# A nanobody against an HTH hxlR-type domain-containing protein

The target is an HTH hxlR-type domain-containing protein from the Terrabacteria group: MSDPICPGSIERLLEILEGKWTLLLLRHLFNGVKRFGELRRALHPISPKTLTDRLRLLEEREIVTRTVYSEVPLHVEYQLTERGRRLEPIFIAMGVWVQSDASDPKNEPVSKSLSS

The starting nanobody, numbered sequentially rather than by an antibody scheme: QVQLQESGGGLVQAGGSLRLSCAASGRSIGSYSSGWFRQAPGKEREFVAAVNRSNGSTYNADSVKGRFTISRDNAKNTVSLQMNSLKPEDTAVYYCAASEDLFSLVTGLAYWGQGTQVTVSS

Backbone model:
């Protein structure tokens, strides 16, 4: 049982960002609209059940919008809501922290794939 | 692969303004999240500002908020940094950078320009 949550408390944010896969999933959604298969490949070896559960949670929390297109075969897309996009500055700050904490990035100027 | 070239550096007095420009070639700058880093003598390279390719949102490091403005011009294939209220602490080599996504950019996994010197005198 959690303590009462005050306005602006960090606990509200933690409820959204809970879990290893949630942060990694959001990182990819900051780059635009995605299909389930794209996210699964990007987050390999995430299970389909785990990905589905994470996306459902983010949808319930109004961070992600799921859009179904009536096509054959069925076409489903995911994208961040405006509320979800407000998380991006936090991700940028984490990236800045990582860069400052690690050694100088100039020794590896070429873009690298960040894969798990 | 994208190539980046900075311009607009120079000497300026404290309180002054300077506009840096980064010209992209080989690829459209709109295909990347792009931005600026700087490195002062004896210090690590640090993030200054970025623009997200997917929605055009901009982000500034705390040290330059309210003073620097990043902008992107897809037609000219450039990303620019307007620097106002310059301080001696802003003295550094400024590097343009471009990456596939915003997180990769801010962590330094990017294509880099050669840099342009900015010197702010007291």
């Amino acid at each position: 049982m959690s303590d009462p949550i005050c306005p602006g408390s960090i606990e509200r944010l933690l409820e959204i960002l809970e879990g290893k896969w949630t942060l990694l999933l959001l990182r990819h959604l900051f780059n635009g609209v995605k299909r389930f298969g794209e996210l699964r490949r990007a987050l390999h070896p995430i299970s389909p059940k785990t990905l589905t559960d994470r996306l459902r949670l983010l949808e319930e929390r109004e961070i992600v919008t799921r859009t179904v297109y009536s096509e054959v075969p069925l076409h489903v897309e995911y994208q961040l809501t405006e509320r979800g996009r407000r998380l991006e500055p936090i991700f940028i700050a984490m990236g800045v922290w990582v860069q400052s904490d690690a050694s100088d990035p100039k020794n590896e100027p070429v873009s690298k794939s960040l894969s798990s | 692969q994208v190539q980046l070239q900075e311009s607009g550096g120079g000497l300026v007095q404290a309180g002054g303004s300077l506009r840096l420009s980064c010209a992209a070639s080989g690829r459209s700058i709109g295909s990347y999240s792009s931005g600026w880093f700087r490195q002062a003598p004896g210090k690590e390279r640090e993030f200054v500002a970025a623009v997200n390719r997917s929605n055009g949102s901009t982000y500034n490091a705390d040290s330059v908020k309210g003073r620097f403005t990043i902008s992107r011009d897809n037609a000219k294939n450039t990303v620019s940094l307007q620097m106002n209220s310059l301080k001696p602490e802003d003295t550094a080599v400024y590097y343009c950078a471009a990456s596939e996504d915003l997180f990769s950019l801010v962590t330094g996994l990017a294509y880099w320009g050669q840099g342009t010197q900015v010197t702010v005198s007291s």

All structures and binding outcomes here are computed predictions, not measurements.

## Round 1: S54->Q, T107->Y

The starting design, the first reference, has no reliably modelled position on the target, so S54 in CDR2 and T107 in CDR3 have no known partners. With both enlarged, predicted affinity falls. The variant cannot be placed either, leaving no contacts to explain the drop.

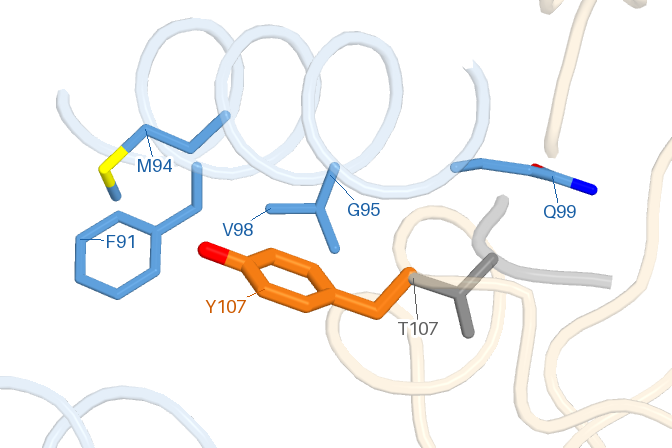
Binder T107->Y near target F91, M94, G95, V98 and Q99, with the old side chain gray, the new one orange and target residues blue. In every panel, a dashed line is a polar contact in that particular model; the text counts only contacts that most of the models share.

## Round 2: D101->Y, V106->A, L109->D, A110->L

These mutations redistribute charge and bulk along CDR3, whose contacts are still unknown. The variant comes out behind in the prediction. Its placement is also uncertain, so no structural reason can be given.

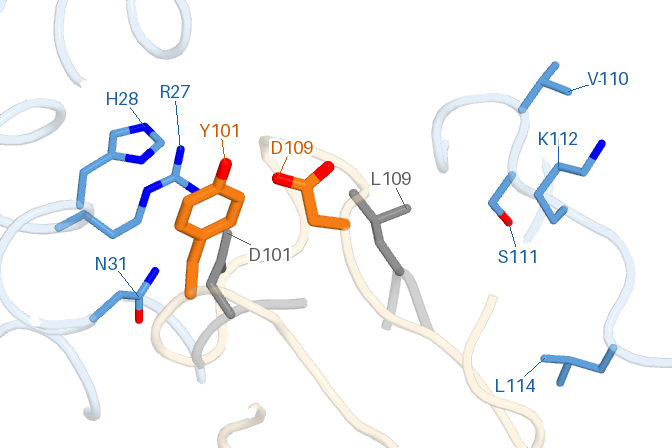
Binder D101->Y and L109->D near target R27, H28, N31, V110 and K112.

## Round 3: L102->I, S104->A, T107->V, L109->K

In the same unplaced CDR3, a leucine changes shape, two residues lose hydroxyls and another gains a positive charge. Predicted affinity rises, and all four mutations enter the reference.

A defined interface appears. Binder I102 lies against target I92 and hydrogen-bonds through its backbone to target N31. Binder V107 rests on the target's helical G95 and V98, while binder A104 and K109 only graze target R27 and V110, respectively. Valine plausibly suits that nonpolar surface, but no single mutation can be credited.

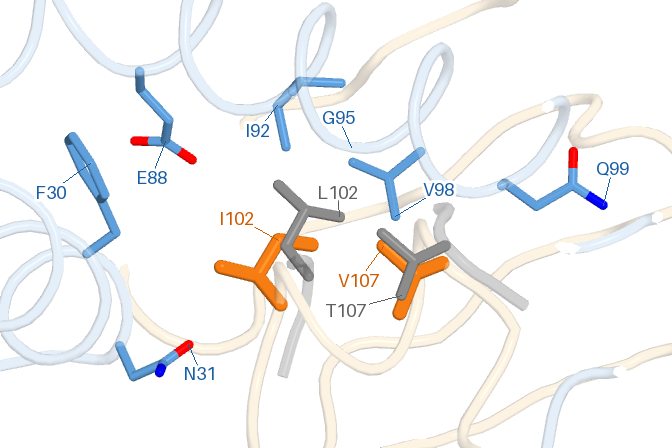
Binder T107->V and L102->I with target N31, I92, G95 and V98.

## Round 4: S54->Y, V106->I, V107->T, G108->S

Binder S54 hydrogen-bonds to the backbone of target F30 and touches N31. In CDR3, V106 covers target I92, G95 and V96, V107 meets G95 and V98, and G108 brushes Q99 and V110. The prediction puts this variant behind the reference.

Y54 gives up the F30 bond, spreads over target N31, G32, V33 and R85, and bonds to Q79. I106 and T107 keep the same partners, and S108 bonds to target Q99. The added contacts bring no net benefit, and do not reveal which mutation is costly.

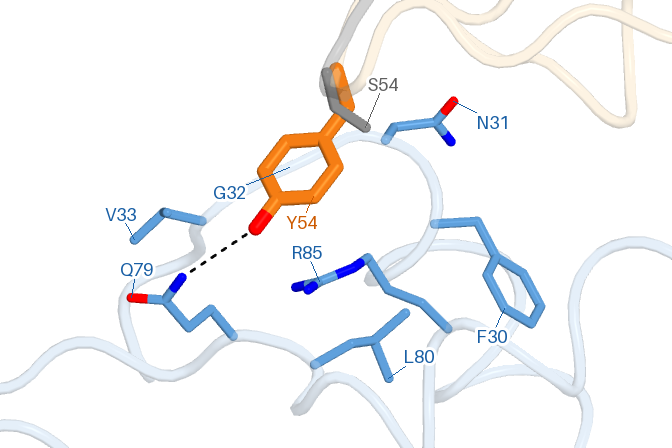
Binder S54->Y with target F30, N31, G32, V33, Q79 and R85.

## Round 5: S54->E, Y59->K, V107->I, Y111->W

Binder Y59, in CDR2, hydrogen-bonds to target E88 and lies across E88, P89 and I92. Binder S54 meets target F30 and N31, V107 meets G95 and V98, and Y111 touches L114. Predicted affinity falls sharply, and the nanobody can no longer be placed. Lysine could pair with E88 but lacks tyrosine's flat face, one possible cause among four.

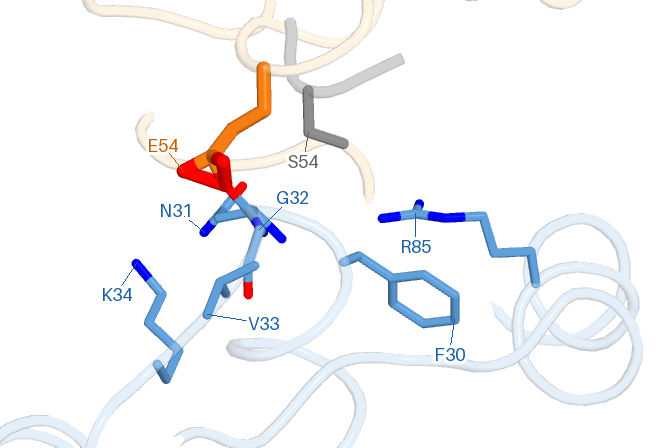
Binder S54->E near target F30, N31, K34 and R85.

## Round 6: N52->L, R53->K, Y59->W, A110->V

Binder N52 bridges the target's F30 backbone and E88 with hydrogen bonds, and Y59 also bonds to E88. Binder R53 sits near the like-charged target K34, and A110 skims target K112 and L114. The variant comes out far behind in the prediction, with no dependable placement. Leucine cannot form asparagine's side-chain bonds and tryptophan lacks the hydroxyl, so losing the links to E88 is a likely contributor.

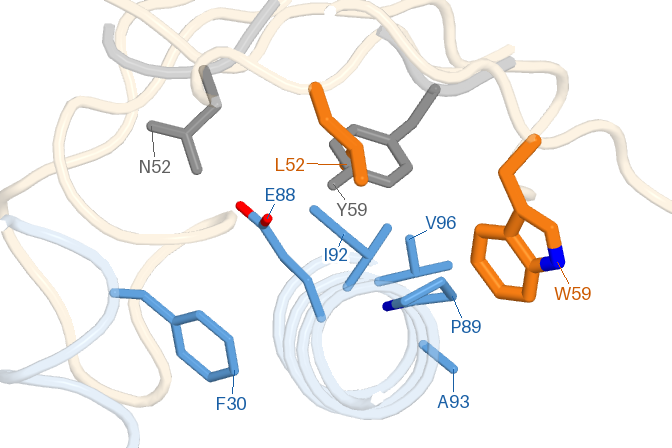
Binder Y59->W and N52->L near target F30, E88, P89 and I92.

## Round 7: S54->F, Y59->F, F103->G, K109->R

In CDR3, F103 lies against target R27 and G95, and K109 grazes target V110. Binder S54 and Y59 bond to target F30 and E88, respectively. A steep fall in predicted affinity follows, and the binding position becomes uncertain. Two bonding hydroxyls and the F103 ring disappear together, and any of these losses could matter.

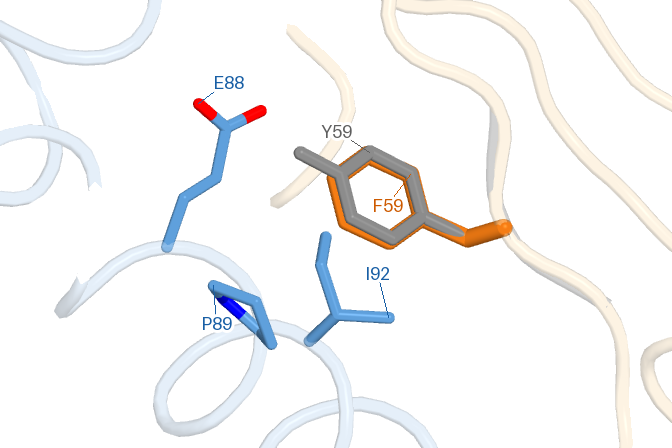
Binder Y59->F, overlaid on the reference's pose, with target E88, P89 and I92.

## Round 8: Y59->W, K109->L

Binder Y59 offers both a ring and a hydroxyl to the target's E88, P89 and I92 patch, whereas K109 hardly reaches target V110. Predicted affinity falls.

W59 covers the same patch without bonding to E88, L109 finds no lasting partner, and binder D101 loses a hydrogen bond to target N31. An aromatic face alone seems an incomplete substitute for tyrosine, though L109 may share the cost.

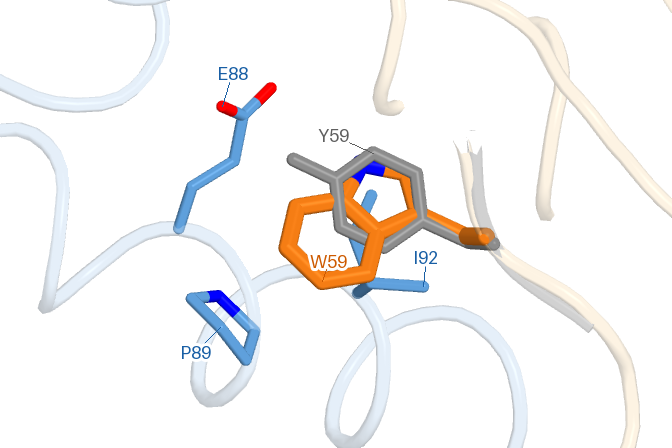
Binder Y59->W with target E88, P89 and I92.

## Round 9: S31->D

This mutation puts a negative charge on CDR1, where S31 has no persistent target contact. Predicted affinity is essentially unchanged, and the reference stays.

D31 also remains clear of the target, which probably explains the tolerance. Elsewhere, binder S54 gains a hydrogen bond to target R85, and binder D101 loses its bond to target N31.

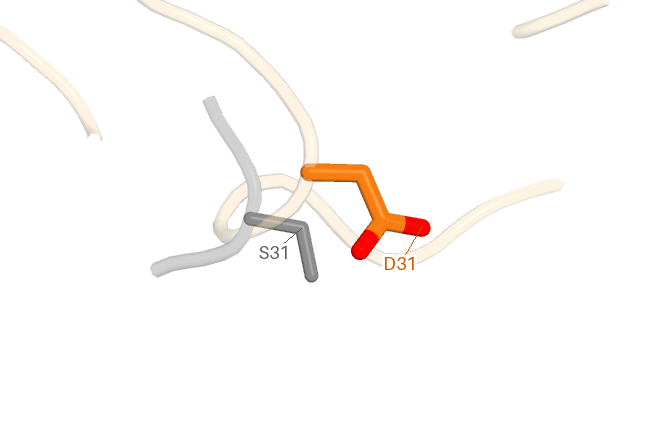
Binder S31->D, with no target residue close enough to draw.

## Round 10: A104->Y, V107->T

Binder A104 just reaches target R27, and V107 sits on target G95 and V98. The variant comes out level in the prediction and is not carried forward.

Y104 still only skims R27, and T107, similar in shape to valine, keeps both partners. Binder F103 moves off target G95 and onto F30, F91 and I92. Threonine's tolerance here suggests that shape matters more at 107 than a wholly nonpolar side chain.

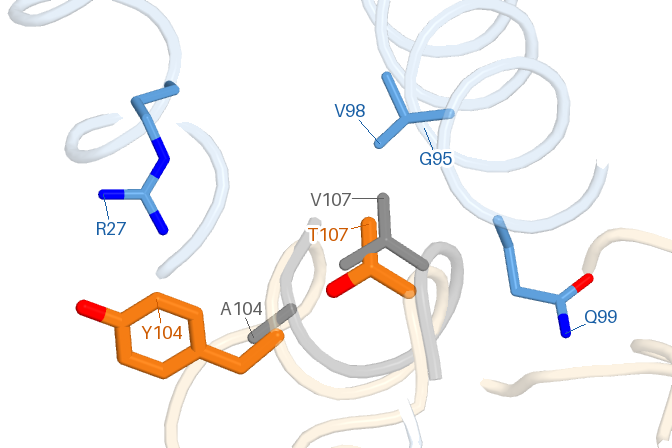
Binder V107->T and A104->Y with target R27, G95, V98 and Q99.

## Round 11: S33->N, S54->A

Binder S33, in CDR1, has no regular partner, while S54 bonds to the target's F30 backbone and touches N31. This pair comes out ahead in the prediction and joins the reference.

N33 hydrogen-bonds to target N31, and A54 stays against that residue while giving up the F30 bond. Binder R53 gains a bond to the N31 backbone, and D101 loses its bond to N31. Asparagine's longer reach may drive the gain, but the two mutations are not tested apart.

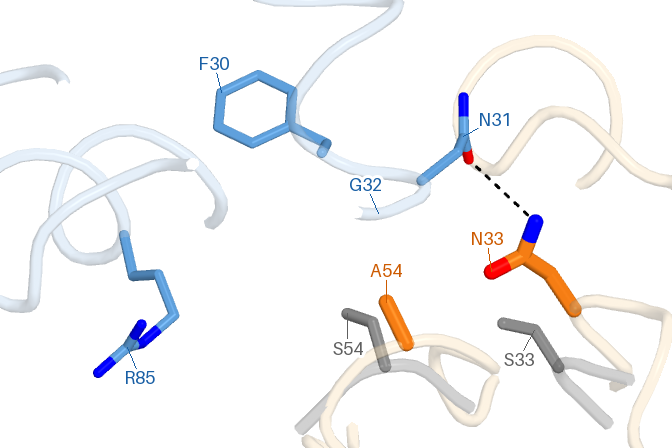
Binder S54->A and S33->N with target F30, N31, G32 and R85.

## Round 12: R53->A

In CDR2, R53 hydrogen-bonds to the backbone of target N31 and holds its positive charge near target K34. With alanine in its place, predicted affinity rises, and the variant becomes the reference.

A53 has no sustained target contact, while nearby binder N55 gains a hydrogen bond to target E88. This lone mutation suggests that relieving charge repulsion, perhaps with a small loop adjustment, outweighs the lost bond.

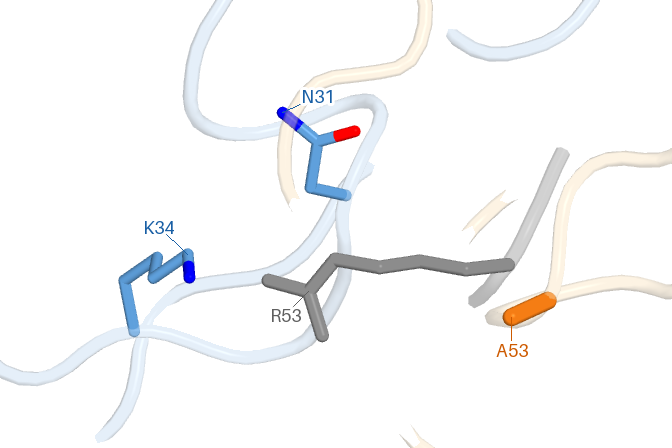
Binder R53->A near target N31 and K34.

## Round 13: A54->L, N55->I, S57->M, A110->G

Binder A54 touches target N31, N55 bonds to target E88, S57 brushes E88, and A110 has no stable partner. The prediction places the variant far behind.

The nanobody shifts. L54 only skims target F30, N31 and G32, I55 leans on target R85, and neither M57 nor G110 holds a contact. Binder N33 and N52 lose their bonds to target N31 and F30, and F103 leaves target M94, although binder Y95 reaches target P109. Bulky nonpolar groups in CDR2 probably displace it from its polar partners.

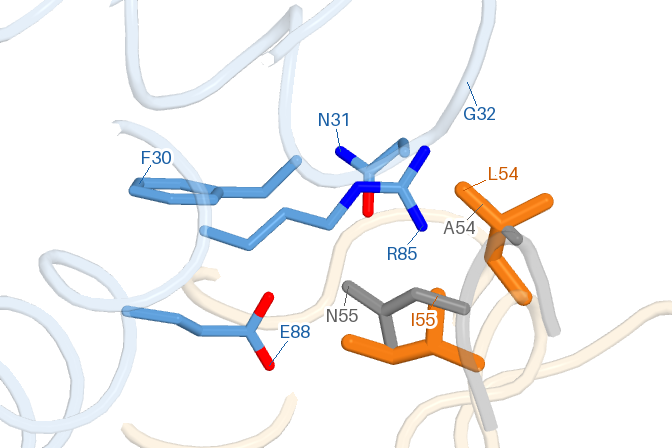
Binder A54->L and N55->I with target F30, N31, G32, R85 and E88.

## Round 14: G30->S, N55->S

Binder G30, in CDR1, makes no consistent contact, and N55 bonds to target E88. Predicted affinity holds steady, and the reference is kept. S30 remains unengaged, while S55 trades the E88 bond for contact with target R85, so that bond appears dispensable.

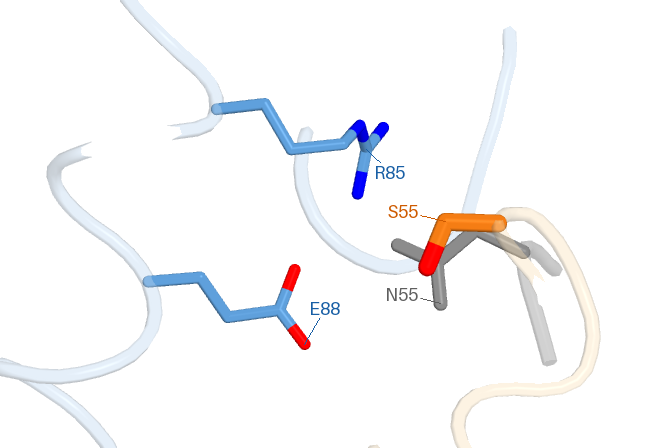
Binder N55->S with target R85 and E88.

## Round 15: Y59->L, D101->N

Binder Y59 bonds to target E88 and covers P89 and I92, while D101, in CDR3, forms a salt bridge with target R27. Predicted affinity drops steeply, and no credible placement remains. Leucine lacks the ring and hydroxyl, and asparagine lacks the charge, so either or both may be responsible.

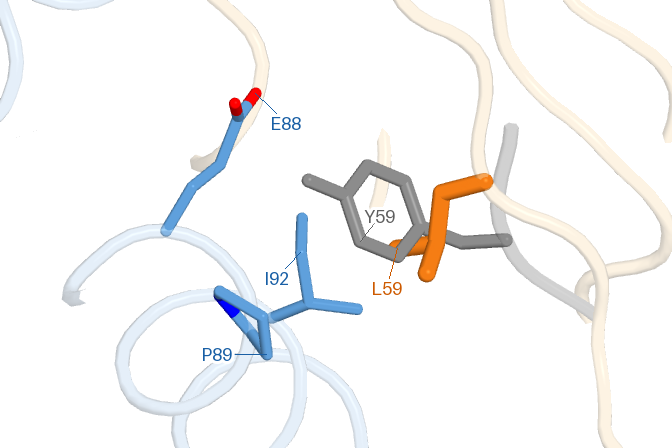
Binder Y59->L near target E88, P89 and I92.

## Round 16: D101->N, F103->V

Both binder residues engage target R27, D101 through its charge and F103 through its ring, which also meets target M94 and G95. The variant lands far behind in the prediction and cannot be positioned reliably. A second large loss involving D101->N points to the salt bridge, although the smaller valine could also leave a gap.

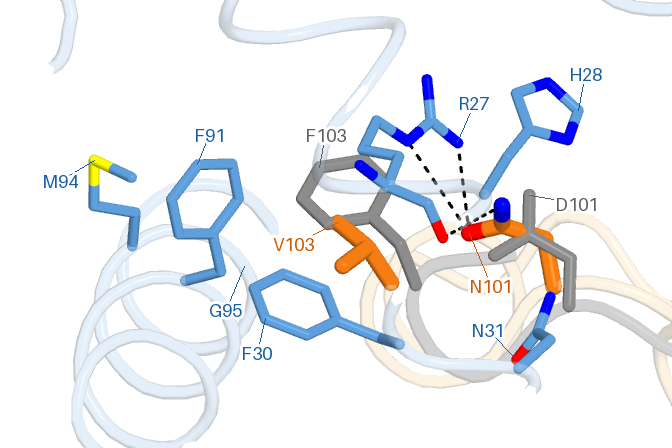
Binder F103->V and D101->N near target R27, N31, M94 and G95.

## Round 17: I102->Q, V107->Y

Binder I102 bonds through its backbone to target N31, and V107 fits against target G95 and V98. Predicted affinity falls a long way, and the interface is no longer defined. Glutamine retains the backbone groups but might alter the loop's shape, while tyrosine may be too large for the space beside the helix.

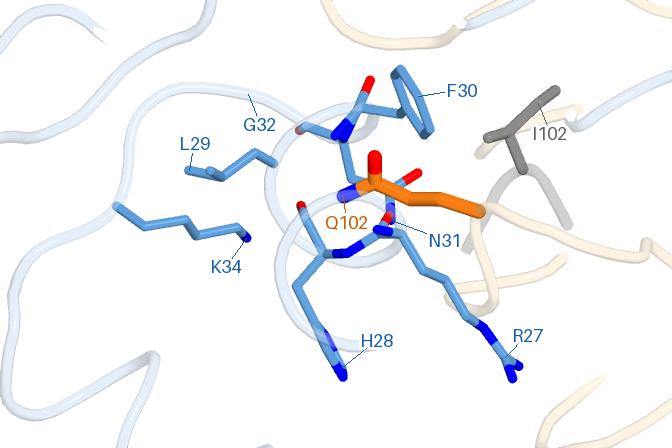
Binder I102->Q, overlaid on the reference's pose, near target R27, F30 and N31.

## The resulting design

The best design is the reference from round 12, carrying S33->N, R53->A, S54->A, L102->I, S104->A, T107->V and L109->K. It comes out far ahead of the start in the prediction, with moderate confidence in the modelled interface.

Its sequence: QVQLQESGGGLVQAGGSLRLSCAASGRSIGSYNSGWFRQAPGKEREFVAAVNAANGSTYNADSVKGRFTISRDNAKNTVSLQMNSLKPEDTAVYYCAASEDIFALVVGKAYWGQGTQVTVSS

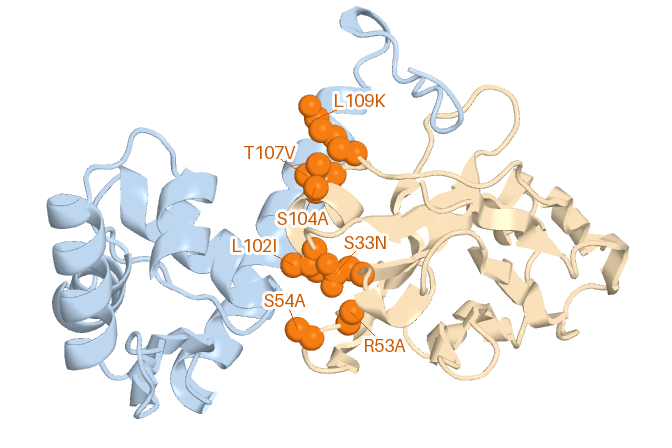
The final complex, with the target pale blue, the binder pale orange and side chains that differ from the start as orange spheres.

## What the target wants from a binder

The predictions favor polar partners around target R27, F30, N31 and E88. On the binder, that means an acidic D101 for R27, N33 and the I102 backbone for N31, and N52 bridging the F30 backbone and E88. Binder Y59 supplies a hydroxyl for E88 and a ring for P89 and I92.

The target's helical surface from I92 to V98 is best matched in the models by the aromatic F103 and compact, branched side chains at binder 106 and 107. Framework residues extend the interface, with binder F47 against target V96, F37 and the R45 backbone at Q99, and E44 at S103.

The predictions favor small side chains at binder 53 and 54, and tolerate the changes tried in rounds 9, 10 and 14. They argue against positive charge near target K34, bulk at binder 54 or 107, and replacing N52, Y59, D101 or F103. Only the lesson at 53 rests on an isolated mutation, so the other warnings are less certain.